The starting design is an antibody Fv that lays its VH loops across an aromatic face of its target, a CSD domain-containing protein, while VL meets a neighboring loop.

Target sequence: MAAVTGKVKWFSNVKGYGFIEQEGGQDIFVHYSVIEGEGYKTLSEGDVVRFEIVQGEKGPQATKVVRESQAADQKS

Starting design: VH: EVQLVESGAEVKKPGSSVKVSCKASGYTSANYAIHWVRQAPGQGLEWMGGILLIIDTVYYAQKFQGRVTITADESTSTAYMELSSLRSEDTAVYYCAREDITTPPGMDVWGQGTTVTVSS VL: QSALTQPASVSGSLGQSVTISCTGTSSDVGRFEEFSWYQQHPGKAPNLMIYESNRASGVSNRFSGSKSGNTASLTISGLQAEDEADYYCSSDSPLMNVVFGGGTKLTVL

Here is the predicted structure of the unmutated complex.
């Protein structure tokens, strides 16, 4: 199972999508429907997420996205 | 750079449908949304809907829900908008526009517009 | 009527500055974020000028955008004759809808 970690580059709560940046790789598209958890599913710039990459005809997409830490937790 | 070329002008009778095409040249990626925006004579811009190509998800303005169908054929780099049950107030210029979803929002490439005239 | 309100017209003299406002309704379903601005000359397609506070590629630094709450502003400094056009703000509302303002005709005196 090829779960990876990345940081949210940006995410628009209104549009419901954004991109995750990862070390040494291209930015990965994330749609709100693949974010796991309860309530309104949203991400913030700088959040650390764990996810899987699906390689399709239309390019890489994130799936099974789980927020591991919020941007504020990374200032230490 | 990318150009969007729309199909030619149409003259239609009330109650019929129109299907406008929007072909992208230089298109190589699914990191775009294609929007449809119309403008009646002397009026402002009105968003009708759009398609998010990477996941084939279509969004419609509530006003047009049930009358508009937006599709895309990626093998030909062409998006389509079909508006049914036409009436005289549907007379307008219909634009397609591209939004690069990897950058901040905005429709950065526009088609030349397709004039649709609905008359009896 | 649009959920984004713009003045119908504004005017300014050559070399001066003007500001065009764009205000969203204050209802929960009408909350707007990520404003953009388009310029449209007669008979032409719209052209993206500003997204958020950034200028689109090739747009003069005389154009700047800002936002405060539900109000976005486009400021054009050093007005030139070619700035005479219609200007539209746009934003997304919740549920992935794109909304345009009613447009503002700028007259350069």
């Amino acid at each position: 199972m090829a779960a990876v970690t990345g940081k949210v580059k940006w995410f628009s709560n209104v549009k419901g999508y954004g991109f995750i940046e990862q070390e040494g790789g291209q930015d990965i598209f994330v749609h709100y429907s693949v974010i796991e958890g309860e309530g309104y599913k949203t991400l913030s710039e700088g959040d650390v997420v764990r996810f899987e990459i699906v390689q399709g005809e239309k390019g890489p997409q994130a799936t099974k996205v789980v927020r591991e830490s919020q941007a504020a937790d990374q200032k230490s | 750079e990318v150009q969007l070329v729309e199909s030619g002008a149409e003259v239609k009778k009330p109650g019929s449908s129109v299907k406008v095409s929007c072909k992208a040249s230089g298109y190589t990626s699914a990191n775009y949304a294609i929007h449809w925006v119309r403008q009646a004579p002397g009026q402002g811009l009105e968003w009708m809907g759009g398609i998010l190509l990477i996941i084939d998800t279509v969004y419609y303005a509530q006003k047009f829900q049930g009358r508009v169908t937006i599709t895309a054929d990626e093998s030909t780099s062409t998006a389509y908008m079909e508006l049914s049950s036409l009436r005289s107030e549907d007379t307008a210029v219909y634009y397609c526009a591209r939004e690069d979803i990897t950058t901040p929002p905005g429709m950065d490439v526009w088609g030349q517009g397709t004039t649709v005239t609905v008359s009896s | 009527q649009s959920a984004l309100t713009q003045p119908a017209s504004v005017s300014g003299s050559l070399g001066q500055s003007v500001t065009i406002s764009c205000t969203g309704t204050s209802s929960d379903v009408g909350r707007f974020e990520e404003f953009s601005w388009y310029q449209q000359h007669p008979g032409k397609a719209p052209n993206l000028m500003i997204y958020e506070s950034n200028r689109a590629s090739g747009v003069s630094n005389r154009f700047s955008g800002s936002k405060s709450g539900n109000t976005a502003s486009l400021t054009i400094s050093g007005l030139q004759a070619e700035d005479e056009a219609d200007y539209y703000c746009s934003s997304d509302s919740p549920l992935m809808n794109v909304v345009f303002g009613g447009g503002t005709k700028l007259t350069v005196l």

Numbering is sequential along each chain and follows no antibody scheme. Binder residues are marked VH or VL, and unmarked residues are the target's.

VH L52, I54 and I55 in CDR-H2, with VH I101 and T102 in CDR-H3, cover the target's strand residues Y17, F19, F29, H31 and Q61. Target K58 forms salt bridges with VH D56 and E74, and target K15 does so with VH E99 and VL D92. All structures and binding effects described here are computed, not measured.

Problem: What does the replacement VH D100P, in CDR-H3, do to this design?

Solution: Predicted binding is improved, and the mutant becomes the best design so far. The aspartate has no lasting contact with the target, and the proline only grazes Y17. Elsewhere, VL L95 now rests on Y32, and VL M96 forms a backbone-to-backbone hydrogen bond with V14. Proline removes a charge and restricts the backbone, so it may act indirectly by settling the loop.

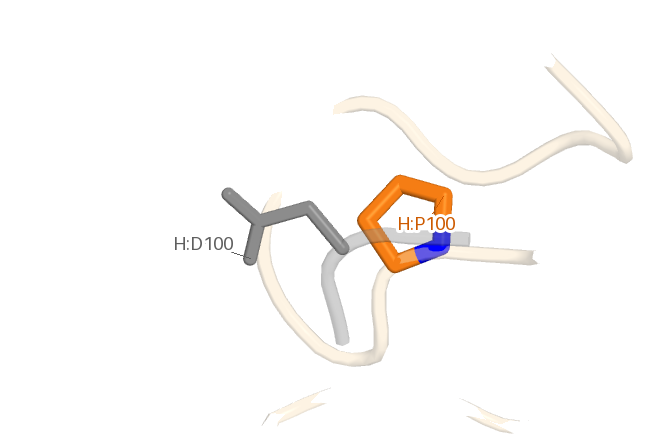
VH D100P is shown with the old side chain gray and the new one orange; target residues, blue in close-ups, are too distant to appear here. The close-ups each come from a single predicted structure, whose polar contacts are dashed; the text follows the consensus of the predictions, so the two can differ.

Problem: How does VH I101N in CDR-H3 fare together with VL D92Y/S93D in CDR-L3?

Solution: Computed binding goes down sharply, and the mutant is dropped. Before the change, VH I101 lies against Y17, F19 and F29, VL D92 pairs with K15, and VL S93 skims V14. The mutant cannot be placed reliably on the target, so its contacts are unknown. Polar asparagine plausibly suits the aromatic patch poorly, but any of the replacements could contribute.

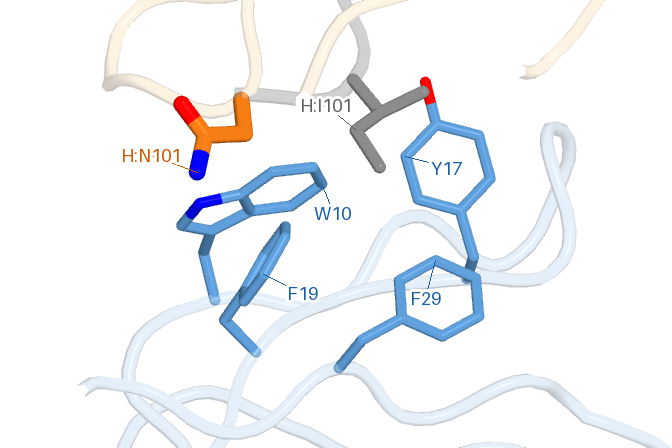
VH I101N is shown with target W10, Y17, F19 and F29.

Problem: What follows from VH Y59S in CDR-H2, combined with VL E34F/L95D in CDR-L1 and CDR-L3?

Solution: The set is predicted to be harmful and is not kept. Serine lacks the hydrogen bond that VH Y59 makes to H31, and aspartate loses both VL L95's packing on Y32 and its backbone bond to V14. VL F34 trades a hydrogen bond to S12 for packing against S12 and K15, while VL E33 gains contact with V14. The losses seem to outweigh the gains, though their shares cannot be separated.

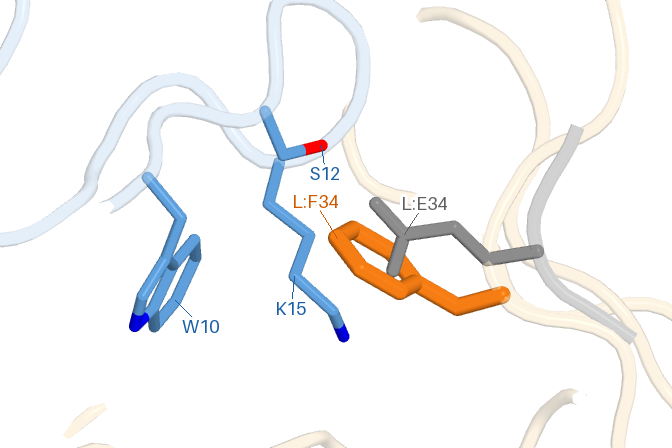
VL E34F is shown with target W10, S12 and K15, the old binder laid onto the new pose.

Problem: What happens when VL P94W puts a large aromatic ring into CDR-L3?

Solution: Predicted binding is essentially unchanged, so proline stays. Where proline only brushes V14, tryptophan lies against N13 and Y40. The contacts do not explain why this extra packing brings no gain.

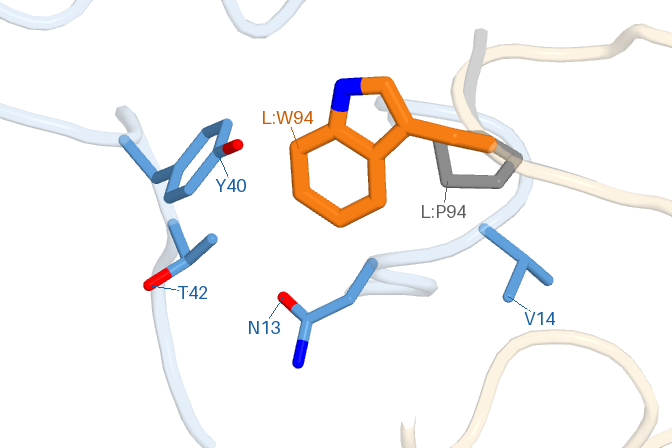
VL P94W appears beside target N13, V14, Y40 and T42.

Problem: VL D92L exchanges a charge in CDR-L3 for a hydrophobic side chain of similar shape. What is the effect?

Solution: Predicted binding is stronger, and the replacement is carried forward. Leucine gives up the salt bridge to K15 but still packs against V14 and K15. That lysine now forms a salt bridge with VL E34 and a hydrogen bond with VL Y51, while losing contact with VH P105. VL E33 also settles against V14. Leucine probably suits the valine and the lysine's hydrocarbon stem, leaving the charged tip to other partners.

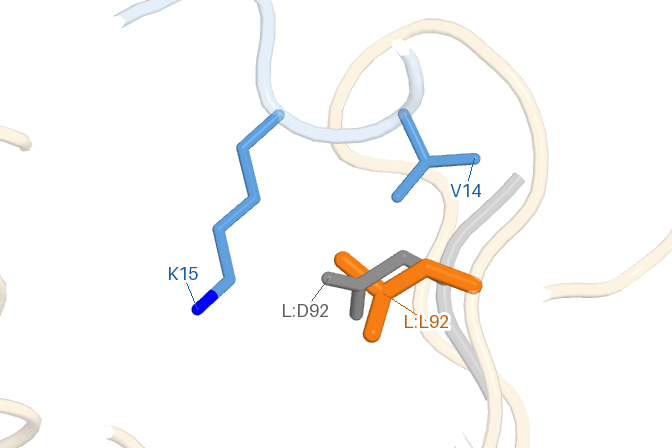
VL D92L is shown with target V14 and K15.

Problem: What about VH L52E/T103S, in CDR-H2 and CDR-H3, along with VL L92D?

Solution: The combination is predicted to be highly deleterious, and the best design so far stands. In that design VH L52 lies on Y17, VH T103 just reaches W10, and VL L92 covers V14 and K15. The mutant has no dependable modelled position to compare. It undoes the preceding gain and puts a charge where leucine met an aromatic ring, and both may matter.

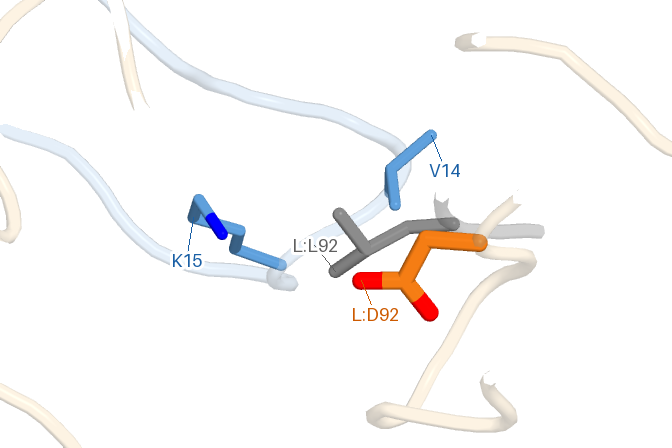
VL L92D is shown with target V14 and K15.

Problem: Do the conservative replacements VH A33V, in CDR-H1, and VL E33D/L95I, in CDR-L1 and CDR-L3, make a difference?

Solution: Computed binding goes up, and all are carried forward. VL I95 keeps leucine's contact with Y32 and adds G16. VH V33 lightly touches Y17, where alanine has no stable contact, and the shorter VL D33 retains only a trace of glutamate's packing on V14. A closer fit by the beta-branched side chains is plausible, but no single replacement can be credited.

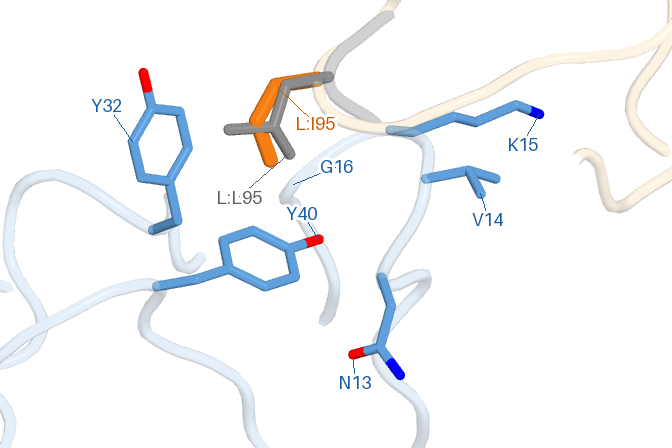
VL L95I appears among target N13, V14, K15, G16, Y32 and Y40.

Problem: How does the design respond to VH D56L/I101V, in CDR-H2 and CDR-H3, plus VL P94Q?

Solution: Predicted binding is much weaker, and none is kept. VH L56 loses the salt bridge to K58, VL Q94 loosens the contact with V14, and VH I54 stops packing against Q61. VH V101 still meets Y17, F19 and F29, although the smaller side chain may fill that patch less well. This mutant alone cannot identify the cause.

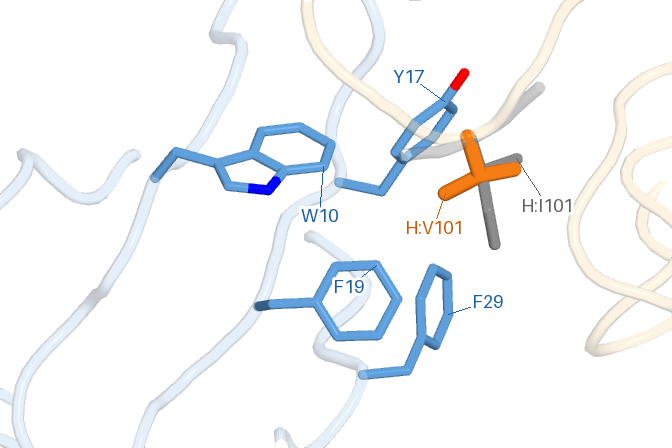
VH I101V is shown with target W10, Y17, F19 and F29.

Problem: What if VL P94G swaps rigid proline for flexible glycine in CDR-L3?

Solution: The replacement is predicted to be neutral and is not adopted. Proline packs against V14 in the best design so far, whereas glycine merely skims N13 and V14. Neither that packing nor the ring's rigidity appears to count for much.

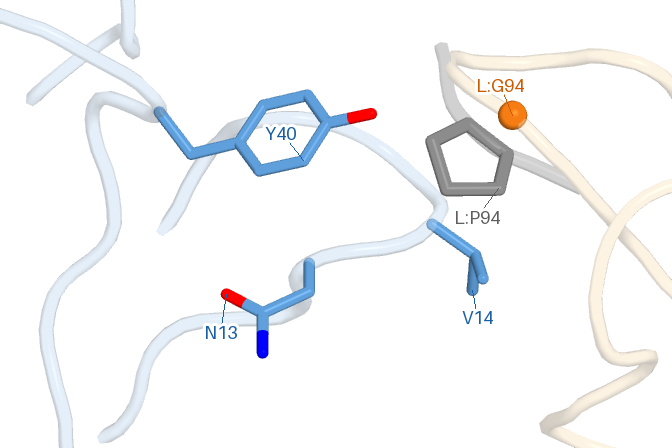
VL P94G appears beside target N13, V14 and Y40.

Problem: And what does a polar ring do at the same position, in VL P94H?

Solution: Computed binding stays about level, and proline again remains. Histidine has only glancing contact with V14, while neighboring VL I95 gains packing on K15. With tryptophan, glycine and histidine all tolerated, this position seems to have little side-chain preference.

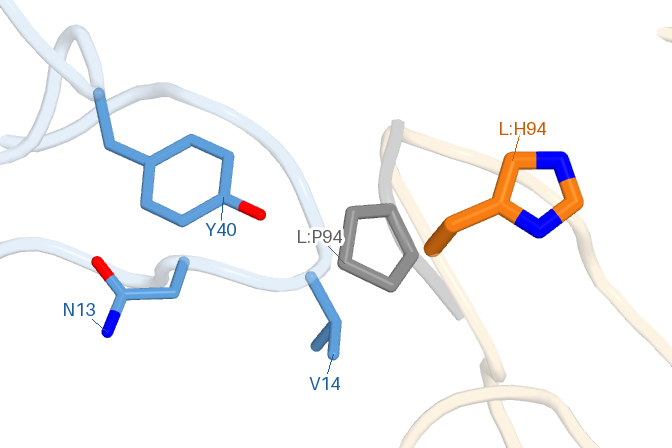
VL P94H appears beside target N13, V14 and Y40.

Problem: VH Y59W exchanges one aromatic residue for another in CDR-H2. How does it fare?

Solution: Predicted binding is greatly reduced, so tyrosine stays. Its hydrogen bond to H31 disappears, and tryptophan only grazes K15. Also lost are the backbone bond from VH I54 to Q61 and the packing of VL E34 on V14 and VL I95 on G16. The bulkier ring may shift the whole binder. Serine also misses H31 in the earlier combination, suggesting that this bond needs a hydroxyl at tyrosine's reach.

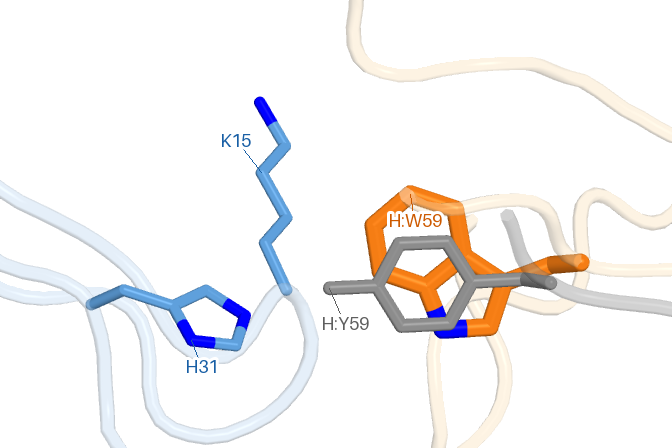
VH Y59W is shown with target K15 and H31.

Problem: What results when VL E34Q turns an acid in CDR-L1 into its amide?

Solution: Computed binding goes down steeply, and glutamate is retained. Glutamine preserves the hydrogen bond to S12 but loses the salt bridge to K15 and the packing on V14. Farther off, VH T102 leaves F19 as VH T103 meets W10. Since the two side chains are nearly the same size, the missing charge is the likely cause.

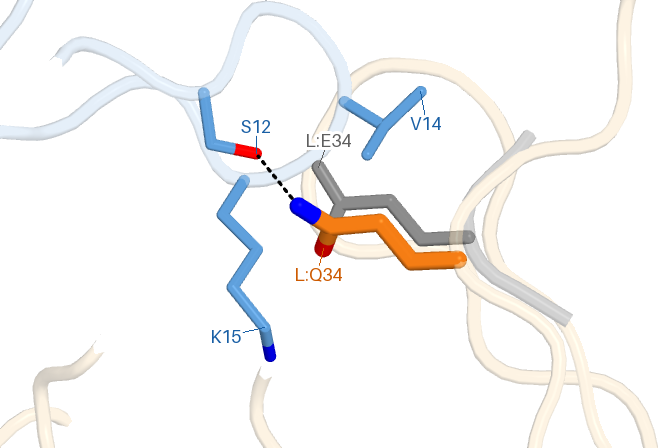
VL E34Q is shown with target S12, V14 and K15.

Problem: What is the effect of a proline in CDR-H2, introduced by VH D56P?

Solution: It is predicted to be harmless but brings no gain, so aspartate stays. Proline keeps only faint contact with K58 in place of the salt bridge, and VH I54 no longer packs against Q61. The same losses occur in the mutant combining VH D56L/I101V with VL P94Q, so they seem insufficient to explain its large drop. Given the tolerance at VL 94, suspicion moves toward VH I101V, though that replacement is not tested alone.

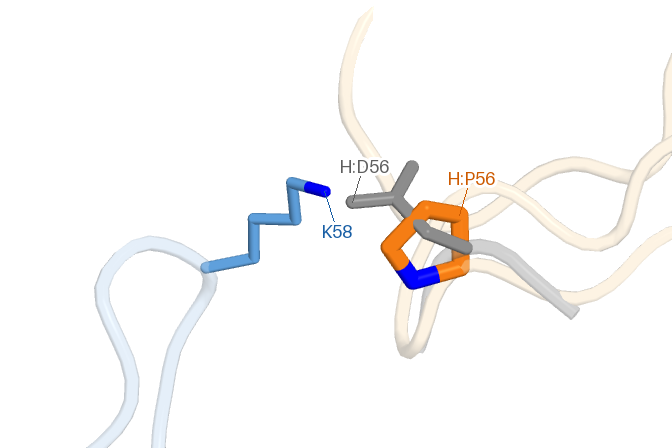
VH D56P is shown with target K58.

Problem: What happens when VH I54G removes a side chain from CDR-H2?

Solution: Predicted binding is far weaker, and the mutant is set aside. Isoleucine rests on F29 and Q61 and makes a backbone hydrogen bond to Q61, whereas glycine scarcely reaches K58 and Q61. Target K58 also loses its contacts with VH A30, VH L53 and VH D56, gaining packing from VH N31 instead. Isoleucine probably both covers hydrophobic surface and holds the loop in shape.

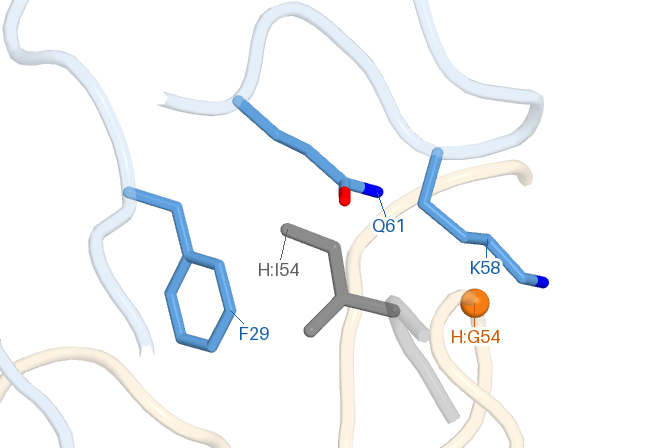
VH I54G is shown with target F29, K58 and Q61.

Problem: Next door, VH I55M exchanges a branched side chain for an unbranched one. Does it matter?

Solution: Predicted binding is about the same, and isoleucine is kept. Methionine lies against F29 and H31 just as isoleucine does, suggesting that either hydrophobic shape can cover these rings.

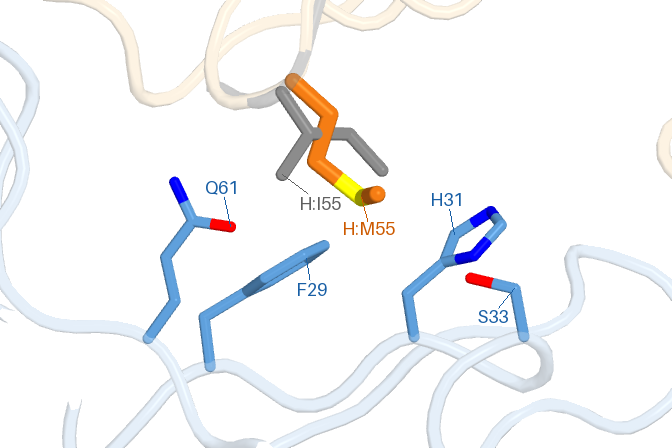
VH I55M is shown with target F29, H31, S33 and Q61.

The best design overall carries VH A33V/D100P and VL E33D/D92L/L95I. Its predicted binding is much stronger than that of the starting design, and its interface is modelled with confidence.

Final design: VH: EVQLVESGAEVKKPGSSVKVSCKASGYTSANYVIHWVRQAPGQGLEWMGGILLIIDTVYYAQKFQGRVTITADESTSTAYMELSSLRSEDTAVYYCAREPITTPPGMDVWGQGTTVTVSS VL: QSALTQPASVSGSLGQSVTISCTGTSSDVGRFDEFSWYQQHPGKAPNLMIYESNRASGVSNRFSGSKSGNTASLTISGLQAEDEADYYCSSLSPIMNVVFGGGTKLTVL

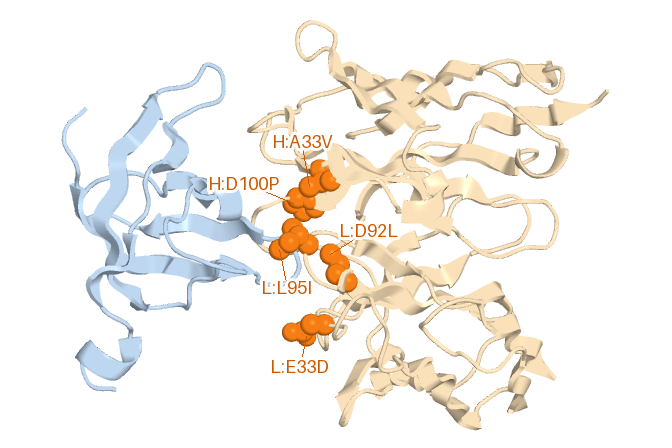
The final complex shows the target in pale blue and the binder in pale orange, with side chains that differ from the start as orange spheres.

What, then, does this target want from a binder? On the strand face, the predictions favor hydrophobic cover: isoleucine at VH 54 against F29 and Q61, and isoleucine or methionine at VH 55. VH L52 and I101 also appear to suit the aromatic patch, although that evidence comes only from combined replacements. Tyrosine is favored at VH 59, where it bonds to H31, and proline over aspartate at VH 100.

Around V14 and K15, the predictions favor leucine at VL 92 for packing and glutamate at VL 34 for charge, with VH E99 also pairing with the lysine. Isoleucine at VL 95, against G16 and Y32, belongs to a favored combination. VL 94 accepts varied side chains, and the salt bridge from VH 56 to K58 appears dispensable, at least with proline there.

The changes to avoid, by these predictions, are stripping the side chain from VH 54, enlarging VH 59 to tryptophan and neutralizing VL 34. Less certainly, they also argue against polar or smaller side chains at VH 101 and against acids at VH 52 or VL 95.